Reshaping a minibinder against a Crp/Fnr family transcriptional regulator

The surface this binder covers, on a Crp/Fnr family transcriptional regulator from Desulfovibrionales, has two parts. One is a long helix with a leucine-rich face. The other is a neighbouring patch of strands and loops that mixes nonpolar and charged side chains. The 77-residue binder meets them with two helices and their connecting loop. All structures and outcomes here are computed rather than measured, and may be mistaken.

Target sequence: MTDTWKSIPIFDGLSDEELSHVREIFTEVAVRAGTHIISEGEEGDEMFILIDGKVKISKAMLIKGMSLPLSEVKNPRKVLANLDGTTFPVFGEIALIDNDQRSATVTVVEDSDFLITNRDIFFNLIQKHPVTGSKLLLKIGKRLSATVRRNNGELVKLTTALALALSRSS

Starting binder: NEEEEEDEEKLEILKALLESFLDLKQSIIDSGFSFNPIVIEQIEIIDDMLEIILEYIKENGLASEEEIKKLAEIVFQ

Co-folded model of the target and the binder:
Amino acid sequence: MTDTWKSIPIFDGLSDEELSHVREIFTEVAVRAGTHIISEGEEGDEMFILIDGKVKISKAMLIKGMSLPLSEVKNPRKVLANLDGTTFPVFGEIALIDNDQRSATVTVVEDSDFLITNRDIFFNLIQKHPVTGSKLLLKIGKRLSATVRRNNGELVKLTTALALALSRSS
Amino acid sequence: NEEEEEDEEKLEILKALLESFLDLKQSIIDSGFSFNPIVIEQIEIIDDMLEIILEYIKENGLASEEEIKKLAEIVFQ
Repeated sequence: MTDTWKSIPIFDGLSDEELSHVREIFTEVAVRAGTHIISEGEEGDEMFILIDGKVKISKAMLIKGMSLPLSEVKNPRKVLANLDGTTFPVFGEIALIDNDQRSATVTVVEDSDFLITNRDIFFNLIQKHPVTGSKLLLKIGKRLSATVRRNNGELVKLTTALALALSRSS
Repeated sequence: NEEEEEDEEKLEILKALLESFLDLKQSIIDSGFSFNPIVIEQIEIIDDMLEIILEYIKENGLASEEEIKKLAEIVFQ
């Protein structure tokens, strides 16, 4: 697990000393299959990094022109993504800097290991080790910026192409 | 006949768009070290667009039931 820290993209560019500051704020936690680590609609102050195992991301189903599976006795849910620890996916990082009403449910599919921190602990890191804290903030900010700019640009291109294809209806 | 040729061209375009949306979705999932509310919304928008394509193909009779079922399996996996 020690070398795992250098492989986590959010920690890229940290020195060994800065990584030691980061180790102080994260707790390694094992979570059993079936657990919801994040539940849609709840406010949260925790950030999670999946370091081993599998999760799925889901939302309550909205009936909106979809060809949907038959509803069940339980609340029907749409699976948005399935992820494993090979990419070190991060969940809930917005909670470290702002109020975060969770927009989806993250469910553990098989027994998994996470690194967990929260807003108060992260704020204390910024105060105690401002260089380390600023590097993490910058990394979070750069990822959010890339998400907005790059992904939305591609979405506009594809939705425009779809609109044009549909405007010539039979 | 011309109507069948137009339908085949439209289907081909719509299948290419479906593949492009799926590729974008996978790229977002593969490149996202962060699954924040913005990423979740982008994935939802893509899924909505995929559903629009499938419903259009179905409602306009552009493909057989077997082909629609195959496409739906790709979208709903």

Each candidate makes replacements in the baseline, the best binder so far, and is compared with it. Replacements carry forward only when a candidate becomes the new baseline.

1. Given p.Phe21Ile/p.Ser34Tyr, the binder is predicted to bind about as well as before. In its first helix, Phe21 rests against target Leu158, Thr159 and Leu162, whereas isoleucine reaches only Leu158. In its loop, Tyr34 trades serine's hydrogen bond to target Glu93 for contact with target Leu83. Losses and gains may cancel.

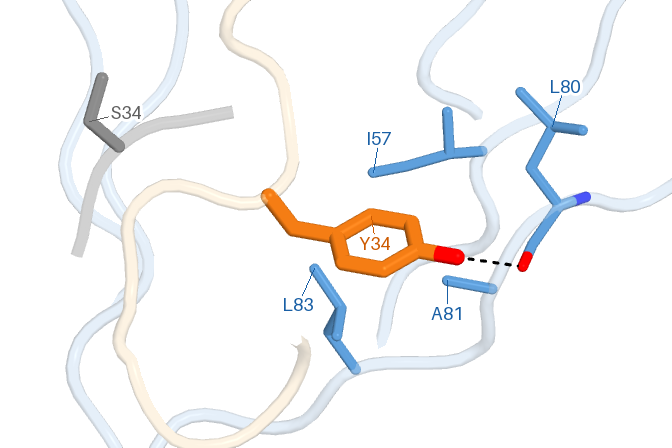
The p.Ser34Tyr site, with the old binder overlaid on the new pose, shows serine in gray, tyrosine in orange and target Ile57, Leu80, Ala81 and Leu83 in blue. Dashes in these pictures mark polar contacts in a single prediction; the text follows the consensus of the predictions, so the two can differ.

2. Think of p.Phe21His/p.Ile38Trp as a predicted downgrade. Binder His21 keeps only target Leu158, while Trp38, in the second helix, leaves target Val148 for Ile94 and Leu144. A polar ring may suit the leucine-rich face poorly, but either replacement could be responsible.

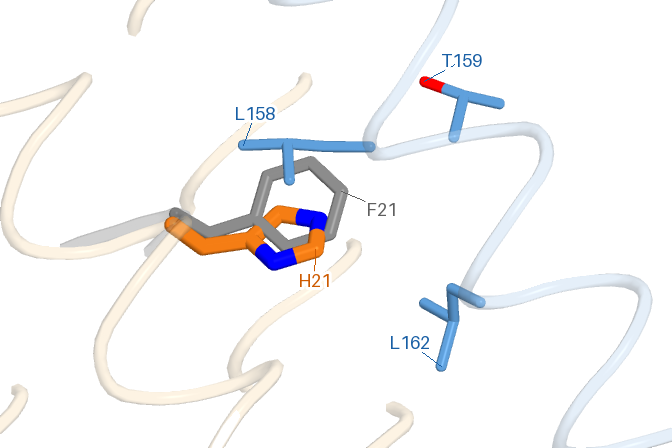
The p.Phe21His site beside target Leu158, Thr159 and Leu162.

3. With p.Ser34Tyr/p.Glu51Gln in place, modelled binding stays about the same. Binder Tyr34 gives up the hydrogen bond to target Glu93 and merely grazes Val90, while binder position 51 has no lasting contact in either form. The serine's bond appears dispensable.

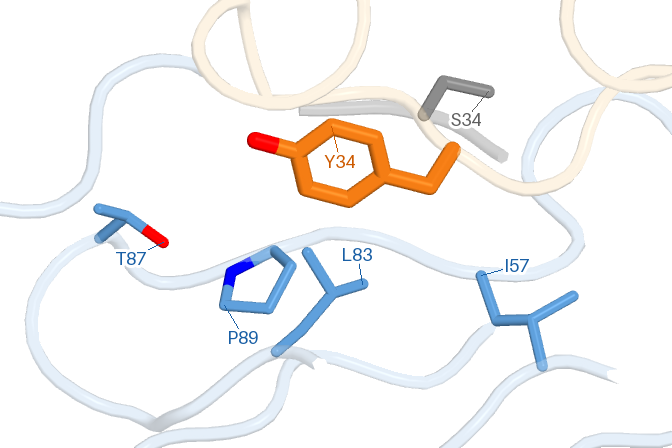
The p.Ser34Tyr site, old binder overlaid on the new pose, with target Ile57, Leu83, Thr87 and Pro89.

4. Compared with the baseline, p.Phe21His/p.Glu55Met is computed to bind worse. Binder His21 again loses target Thr159 and Leu162, while Met55 loses only a faint contact with target Met66. Histidine is common to both setbacks and is the likelier cause, though it is not tested alone.

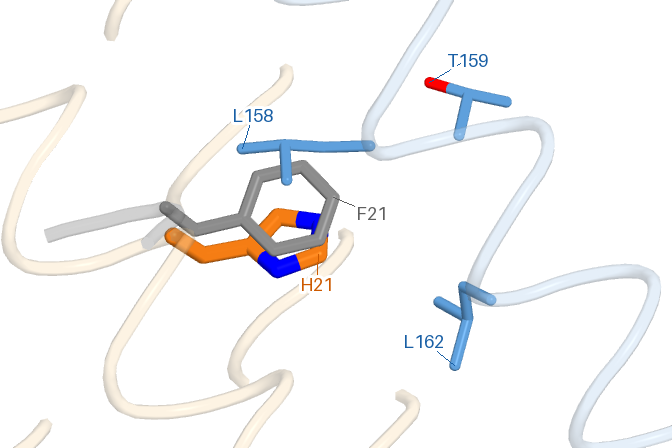
Target Leu158, Thr159 and Leu162 around p.Phe21His.

5. For p.Asp23Asn/p.Met49Gln, the prediction is tighter binding, and this becomes the baseline. Binder position 23 makes no lasting contact, and Gln49, in the second helix, lies against target Thr159 and Leu162 as methionine does. Binder Glu51 gains a salt bridge to target Lys78, but it also does so in candidates 2 and 4. The contacts leave this gain unexplained.

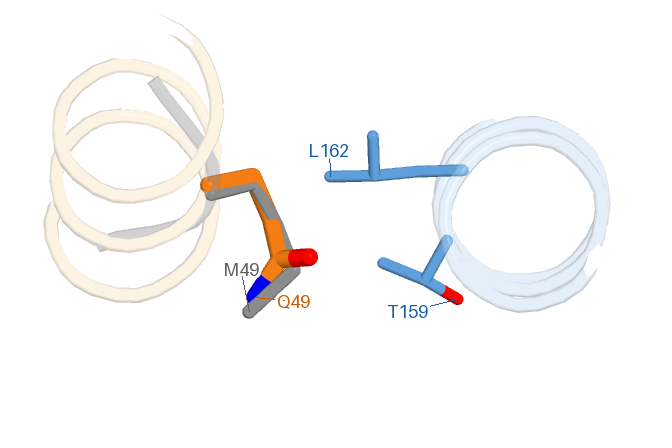
The p.Met49Gln site beside target Thr159 and Leu162.

6. Consider p.Ile53Trp/p.Tyr56Phe, which is expected to hurt binding. These second-helix positions keep their respective target partners, Leu162 and Leu166. Farther away, the binder's loop loses hydrogen bonds to target Arg143 and Gly92. Tryptophan's bulk might shift the fit, but the local contacts offer no clear explanation.

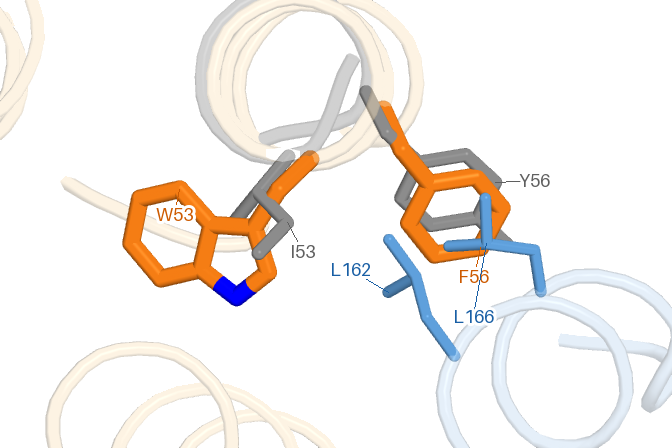
The p.Ile53Trp/p.Tyr56Phe sites with target Leu162 and Leu166.

7. If the binder receives p.Ser34Asn/p.Val39Tyr, it is predicted to bind far worse. Baseline Ser34 hydrogen-bonds to target Glu93 and Arg143, which asparagine only brushes. Binder Tyr39 keeps valine's contact with target Thr147 and adds a hydrogen bond. That bond may be poor compensation for a loosened loop or for accommodating a large ring.

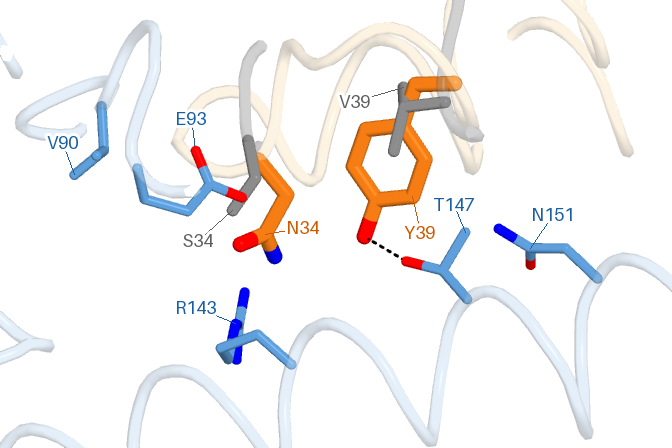
The p.Ser34Asn/p.Val39Tyr sites with target Glu93, Arg143 and Thr147.

8. Count p.Asp30Gly/p.Phe35Asp as a predicted upgrade, and the new baseline. Binder position 30 skims target Thr87 either way. In the loop, Phe35 nestles among target Ile38, Ile57, Phe91, Ala104 and Val106. Aspartate keeps only Phe91 of these, hydrogen-bonds to the backbone of target Gly92 and sits near the like-charged Glu93. This looks costly, but binder Phe33 gains contact with target Val90 and Glu93, so a resettled loop may repay the loss.

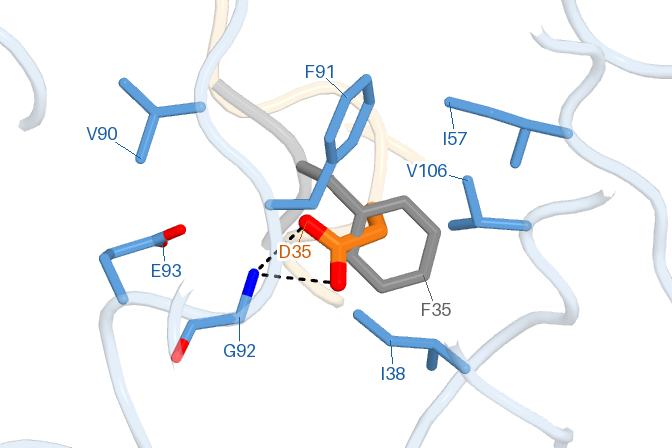
The p.Phe35Asp site among target Ile57, Phe91, Gly92, Glu93 and Val106.

9. With p.Phe33Tyr/p.Asp47Phe in place, modelled binding weakens. Binder Tyr33 retains the ring's contacts with target Val90, Glu93, Ile140, Arg143 and Leu144. In the second helix, Phe47 touches target Lys78 and Leu80 but cannot form aspartate's salt bridge to that lysine. The lost charge pair or the added hydroxyl could account for the decline.

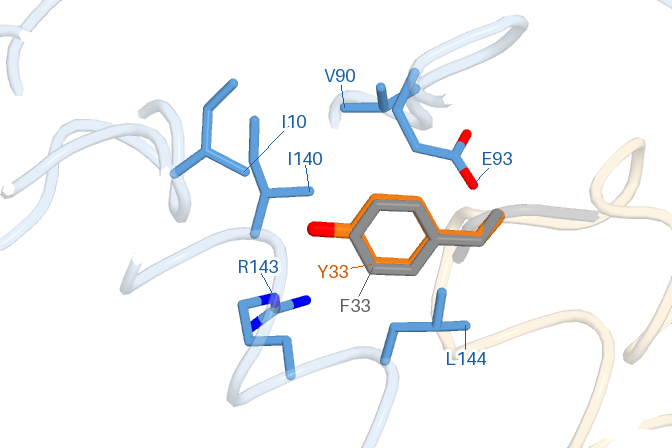
The p.Phe33Tyr site among target Val90, Glu93, Ile140, Arg143 and Leu144.

10. Set against the baseline, p.Ile13Val/p.Glu44Lys is computed to bind about equally. Binder position 13 only grazes target Ala165 in either form. Binder Lys44 gives up glutamate's contact with target Lys59 and lightly touches Leu80. Even a charge reversal seems tolerable here.

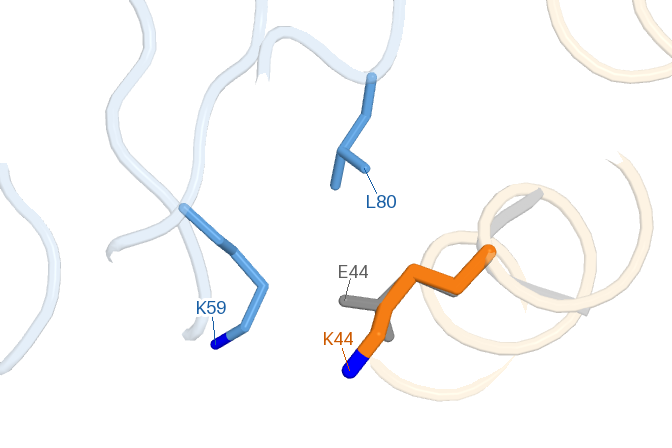
The p.Glu44Lys site near target Lys59 and Leu80.

11. As for p.Glu44Lys/p.Ile46Leu, predicted binding is much like the baseline's. Binder Lys44 again leaves target Lys59, and Leu46 takes over isoleucine's contact with target Leu155. Similar size and nonpolar character probably make the latter swap easy to absorb.

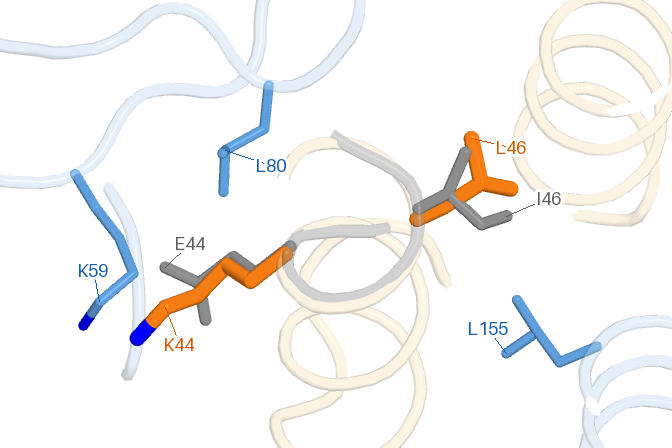
The p.Glu44Lys/p.Ile46Leu sites with target Lys59, Leu80 and Leu155.

12. Take p.Phe33His/p.Pro37Asn, which is expected to hurt binding badly. Binder His33 hydrogen-bonds to target Glu93 and Arg143 but loses Val90, Ile140 and Leu144. At the start of the second helix, Pro37 sits against target Ile94 and Ser103, whereas asparagine hardly reaches Ser103. Both replacements shed nonpolar contact, which the new bonds apparently cannot make up for.

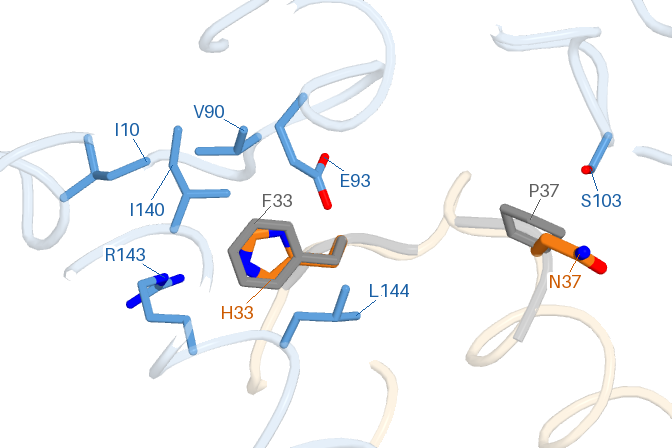
The p.Phe33His/p.Pro37Asn sites with target Val90, Glu93, Ser103 and Arg143.

13. Given p.Leu24Lys/p.Phe33Lys, the binder is predicted to bind far worse. In its first helix, Lys24 gains a salt bridge to target Glu154 and a hydrogen bond to Asn151, but loses Leu155 and Leu158. Binder Lys33 keeps only target Arg143. Again, polar links seem a poor exchange for covering hydrophobic surface.

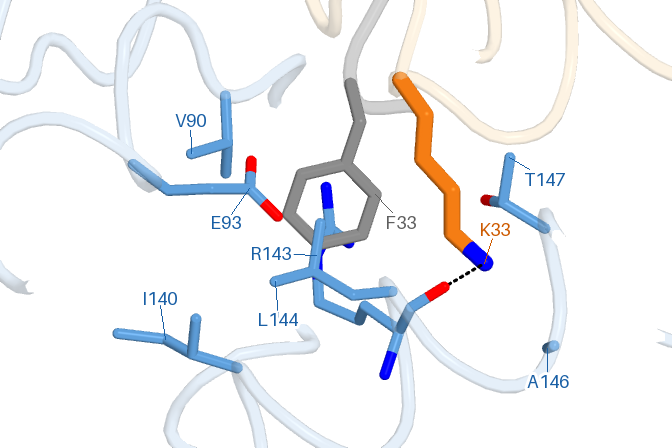
The p.Phe33Lys site among target Val90, Glu93, Ile140, Arg143 and Leu144.

14. Regard p.Lys25Gln/p.Val39Asp as a predicted downgrade. Binder Gln25 loses a faint contact with target Leu80. Binder Val39 only skims target Leu144, while aspartate forms a salt bridge with Arg150. Stripping water from that charge may cost more than the bridge returns, and binder Phe33 also shifts off target Val90.

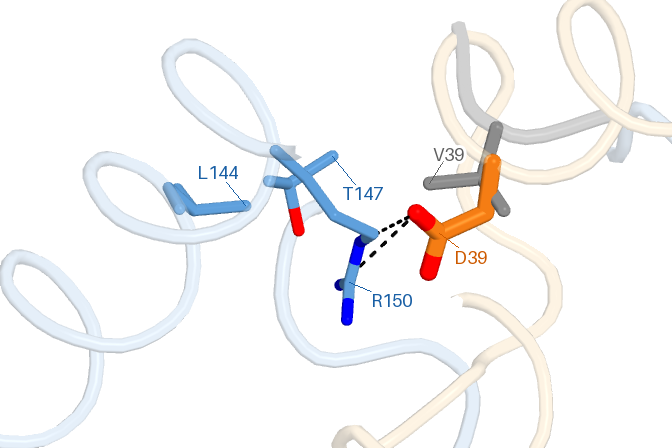
The p.Val39Asp site near target Leu144, Thr147 and Arg150.

15. With p.Leu24Trp/p.Asp35Asn in place, modelled binding falls sharply. Binder Trp24 keeps leucine's partners, and Asn35 keeps target Phe91 and Gly92 while removing the like charge near Glu93. These contacts do not explain the drop. Elsewhere, binder Ile28 loses target Asn151 and binder Phe33 loses target Val90, suggesting a disturbed fit.

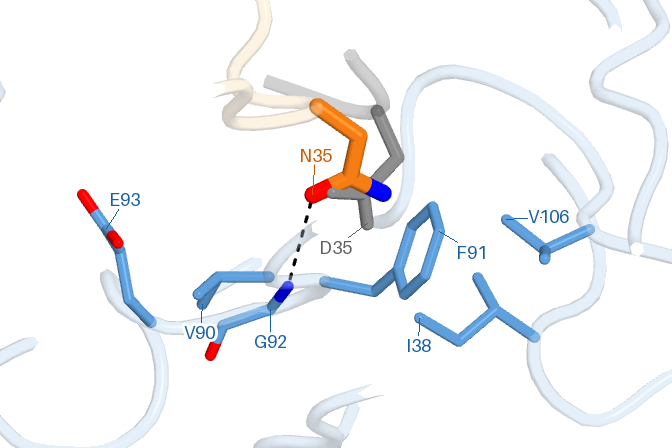
The p.Asp35Asn site beside target Phe91, Gly92 and Glu93.

16. Weighed against the baseline, p.Phe21Leu/p.Phe33Tyr is computed to bind worse. Binder Leu21, like isoleucine and histidine, misses target Thr159 and Leu162. Binder Tyr33 hydrogen-bonds to the backbone of target Ile140 but loses Val90. Because candidate 1 tolerates the same loss at position 21, shorter reach may not be the whole cause.

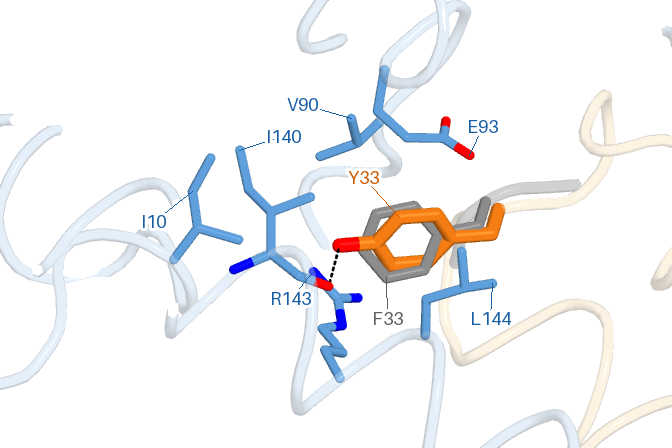
Target Val90, Glu93, Ile140, Arg143 and Leu144 around p.Phe33Tyr.

17. For p.Gly30Asp/p.Ser34Ala, the prediction is tighter binding, making this the baseline. The binder's restored Asp30 still just skims target Thr87, and Ala34 touches target Leu83 as serine does. Binder Glu44 now forms a salt bridge with target Lys59. Serine has had no hydrogen bond to the target since candidate 8, so alanine may better suit the nonpolar neighbour, though neither replacement is isolated.

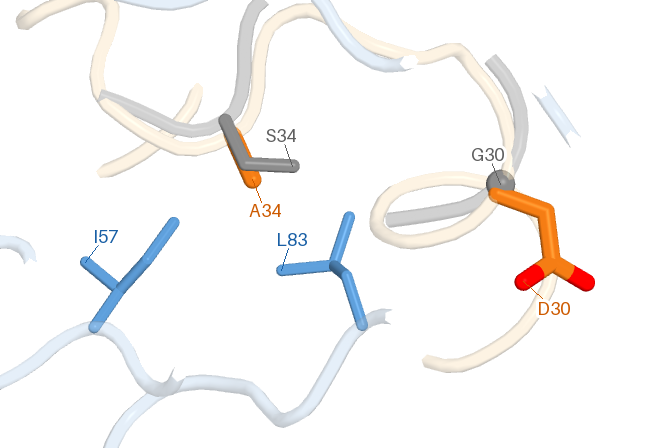
The p.Gly30Asp/p.Ser34Ala sites with target Ile57 and Leu83.

18. Consider p.Ser31Asp/p.Asn36Ser, which is expected to hurt binding. Binder Ser31 rests on target Thr147, whereas aspartate hydrogen-bonds to it and pairs with Arg150. In the binder's loop, the shorter Ser36 loses asparagine's hydrogen bond to target Glu93 and most of its contact with Leu144. The salt bridge to target Lys59 also goes, and these losses plausibly outweigh the gains.

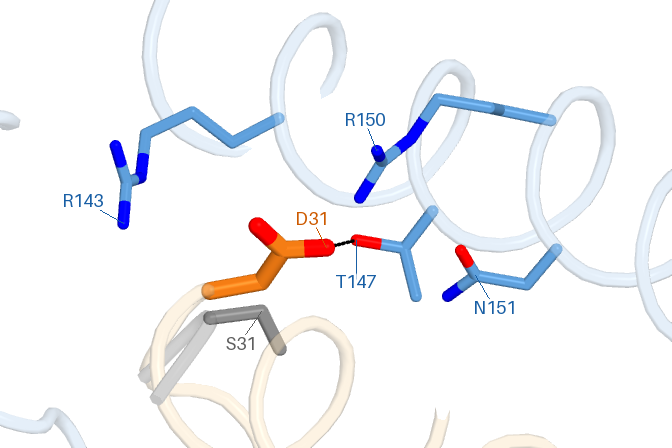
The p.Ser31Asp site near target Arg143, Thr147, Arg150 and Asn151.

The best design overall is candidate 17, which is predicted to bind far better than the start. It carries p.Asp23Asn/p.Ser34Ala/p.Phe35Asp/p.Met49Gln, with position 30 back at aspartate.

Final binder: NEEEEEDEEKLEILKALLESFLNLKQSIIDSGFADNPIVIEQIEIIDDQLEIILEYIKENGLASEEEIKKLAEIVFQ

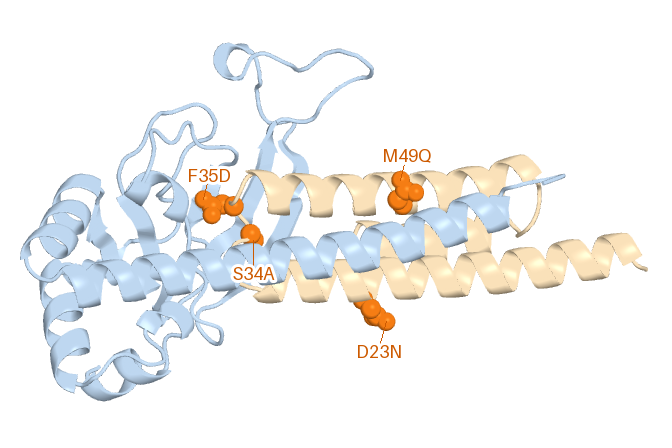
The final complex, with the target pale blue, the binder pale orange and side chains that differ from the start as orange spheres.

Along the target's long helix, the predictions favor nonpolar binder side chains that fit the leucine-rich face, notably Phe21 and Leu24. Binder Gln49, Ile53 and Tyr56 extend this coverage, and Gln42 hydrogen-bonds to target Asn151 and Asn152. Binder position 46 accepts isoleucine or leucine, and position 44 tolerates either charge.

In and beside the binder's loop, they favor phenylalanine at 33 against target Val90, Arg143 and Leu144, a small alanine at 34 against target Leu83, aspartate at 35 by the backbone of target Gly92, asparagine at 36 for target Glu93, and proline at 37. An acidic side chain at binder position 47 preserves the pairing with target Lys78.

Since replacements come in pairs, these individual preferences remain inferences. The predictions disfavor candidates with histidine at binder position 21, more polar residues at 33, lysine at 24, tryptophan at 24 or 53, or tyrosine or aspartate at 39. A new hydrogen bond or salt bridge seldom improves predicted binding here when it comes at the expense of an existing nonpolar fit.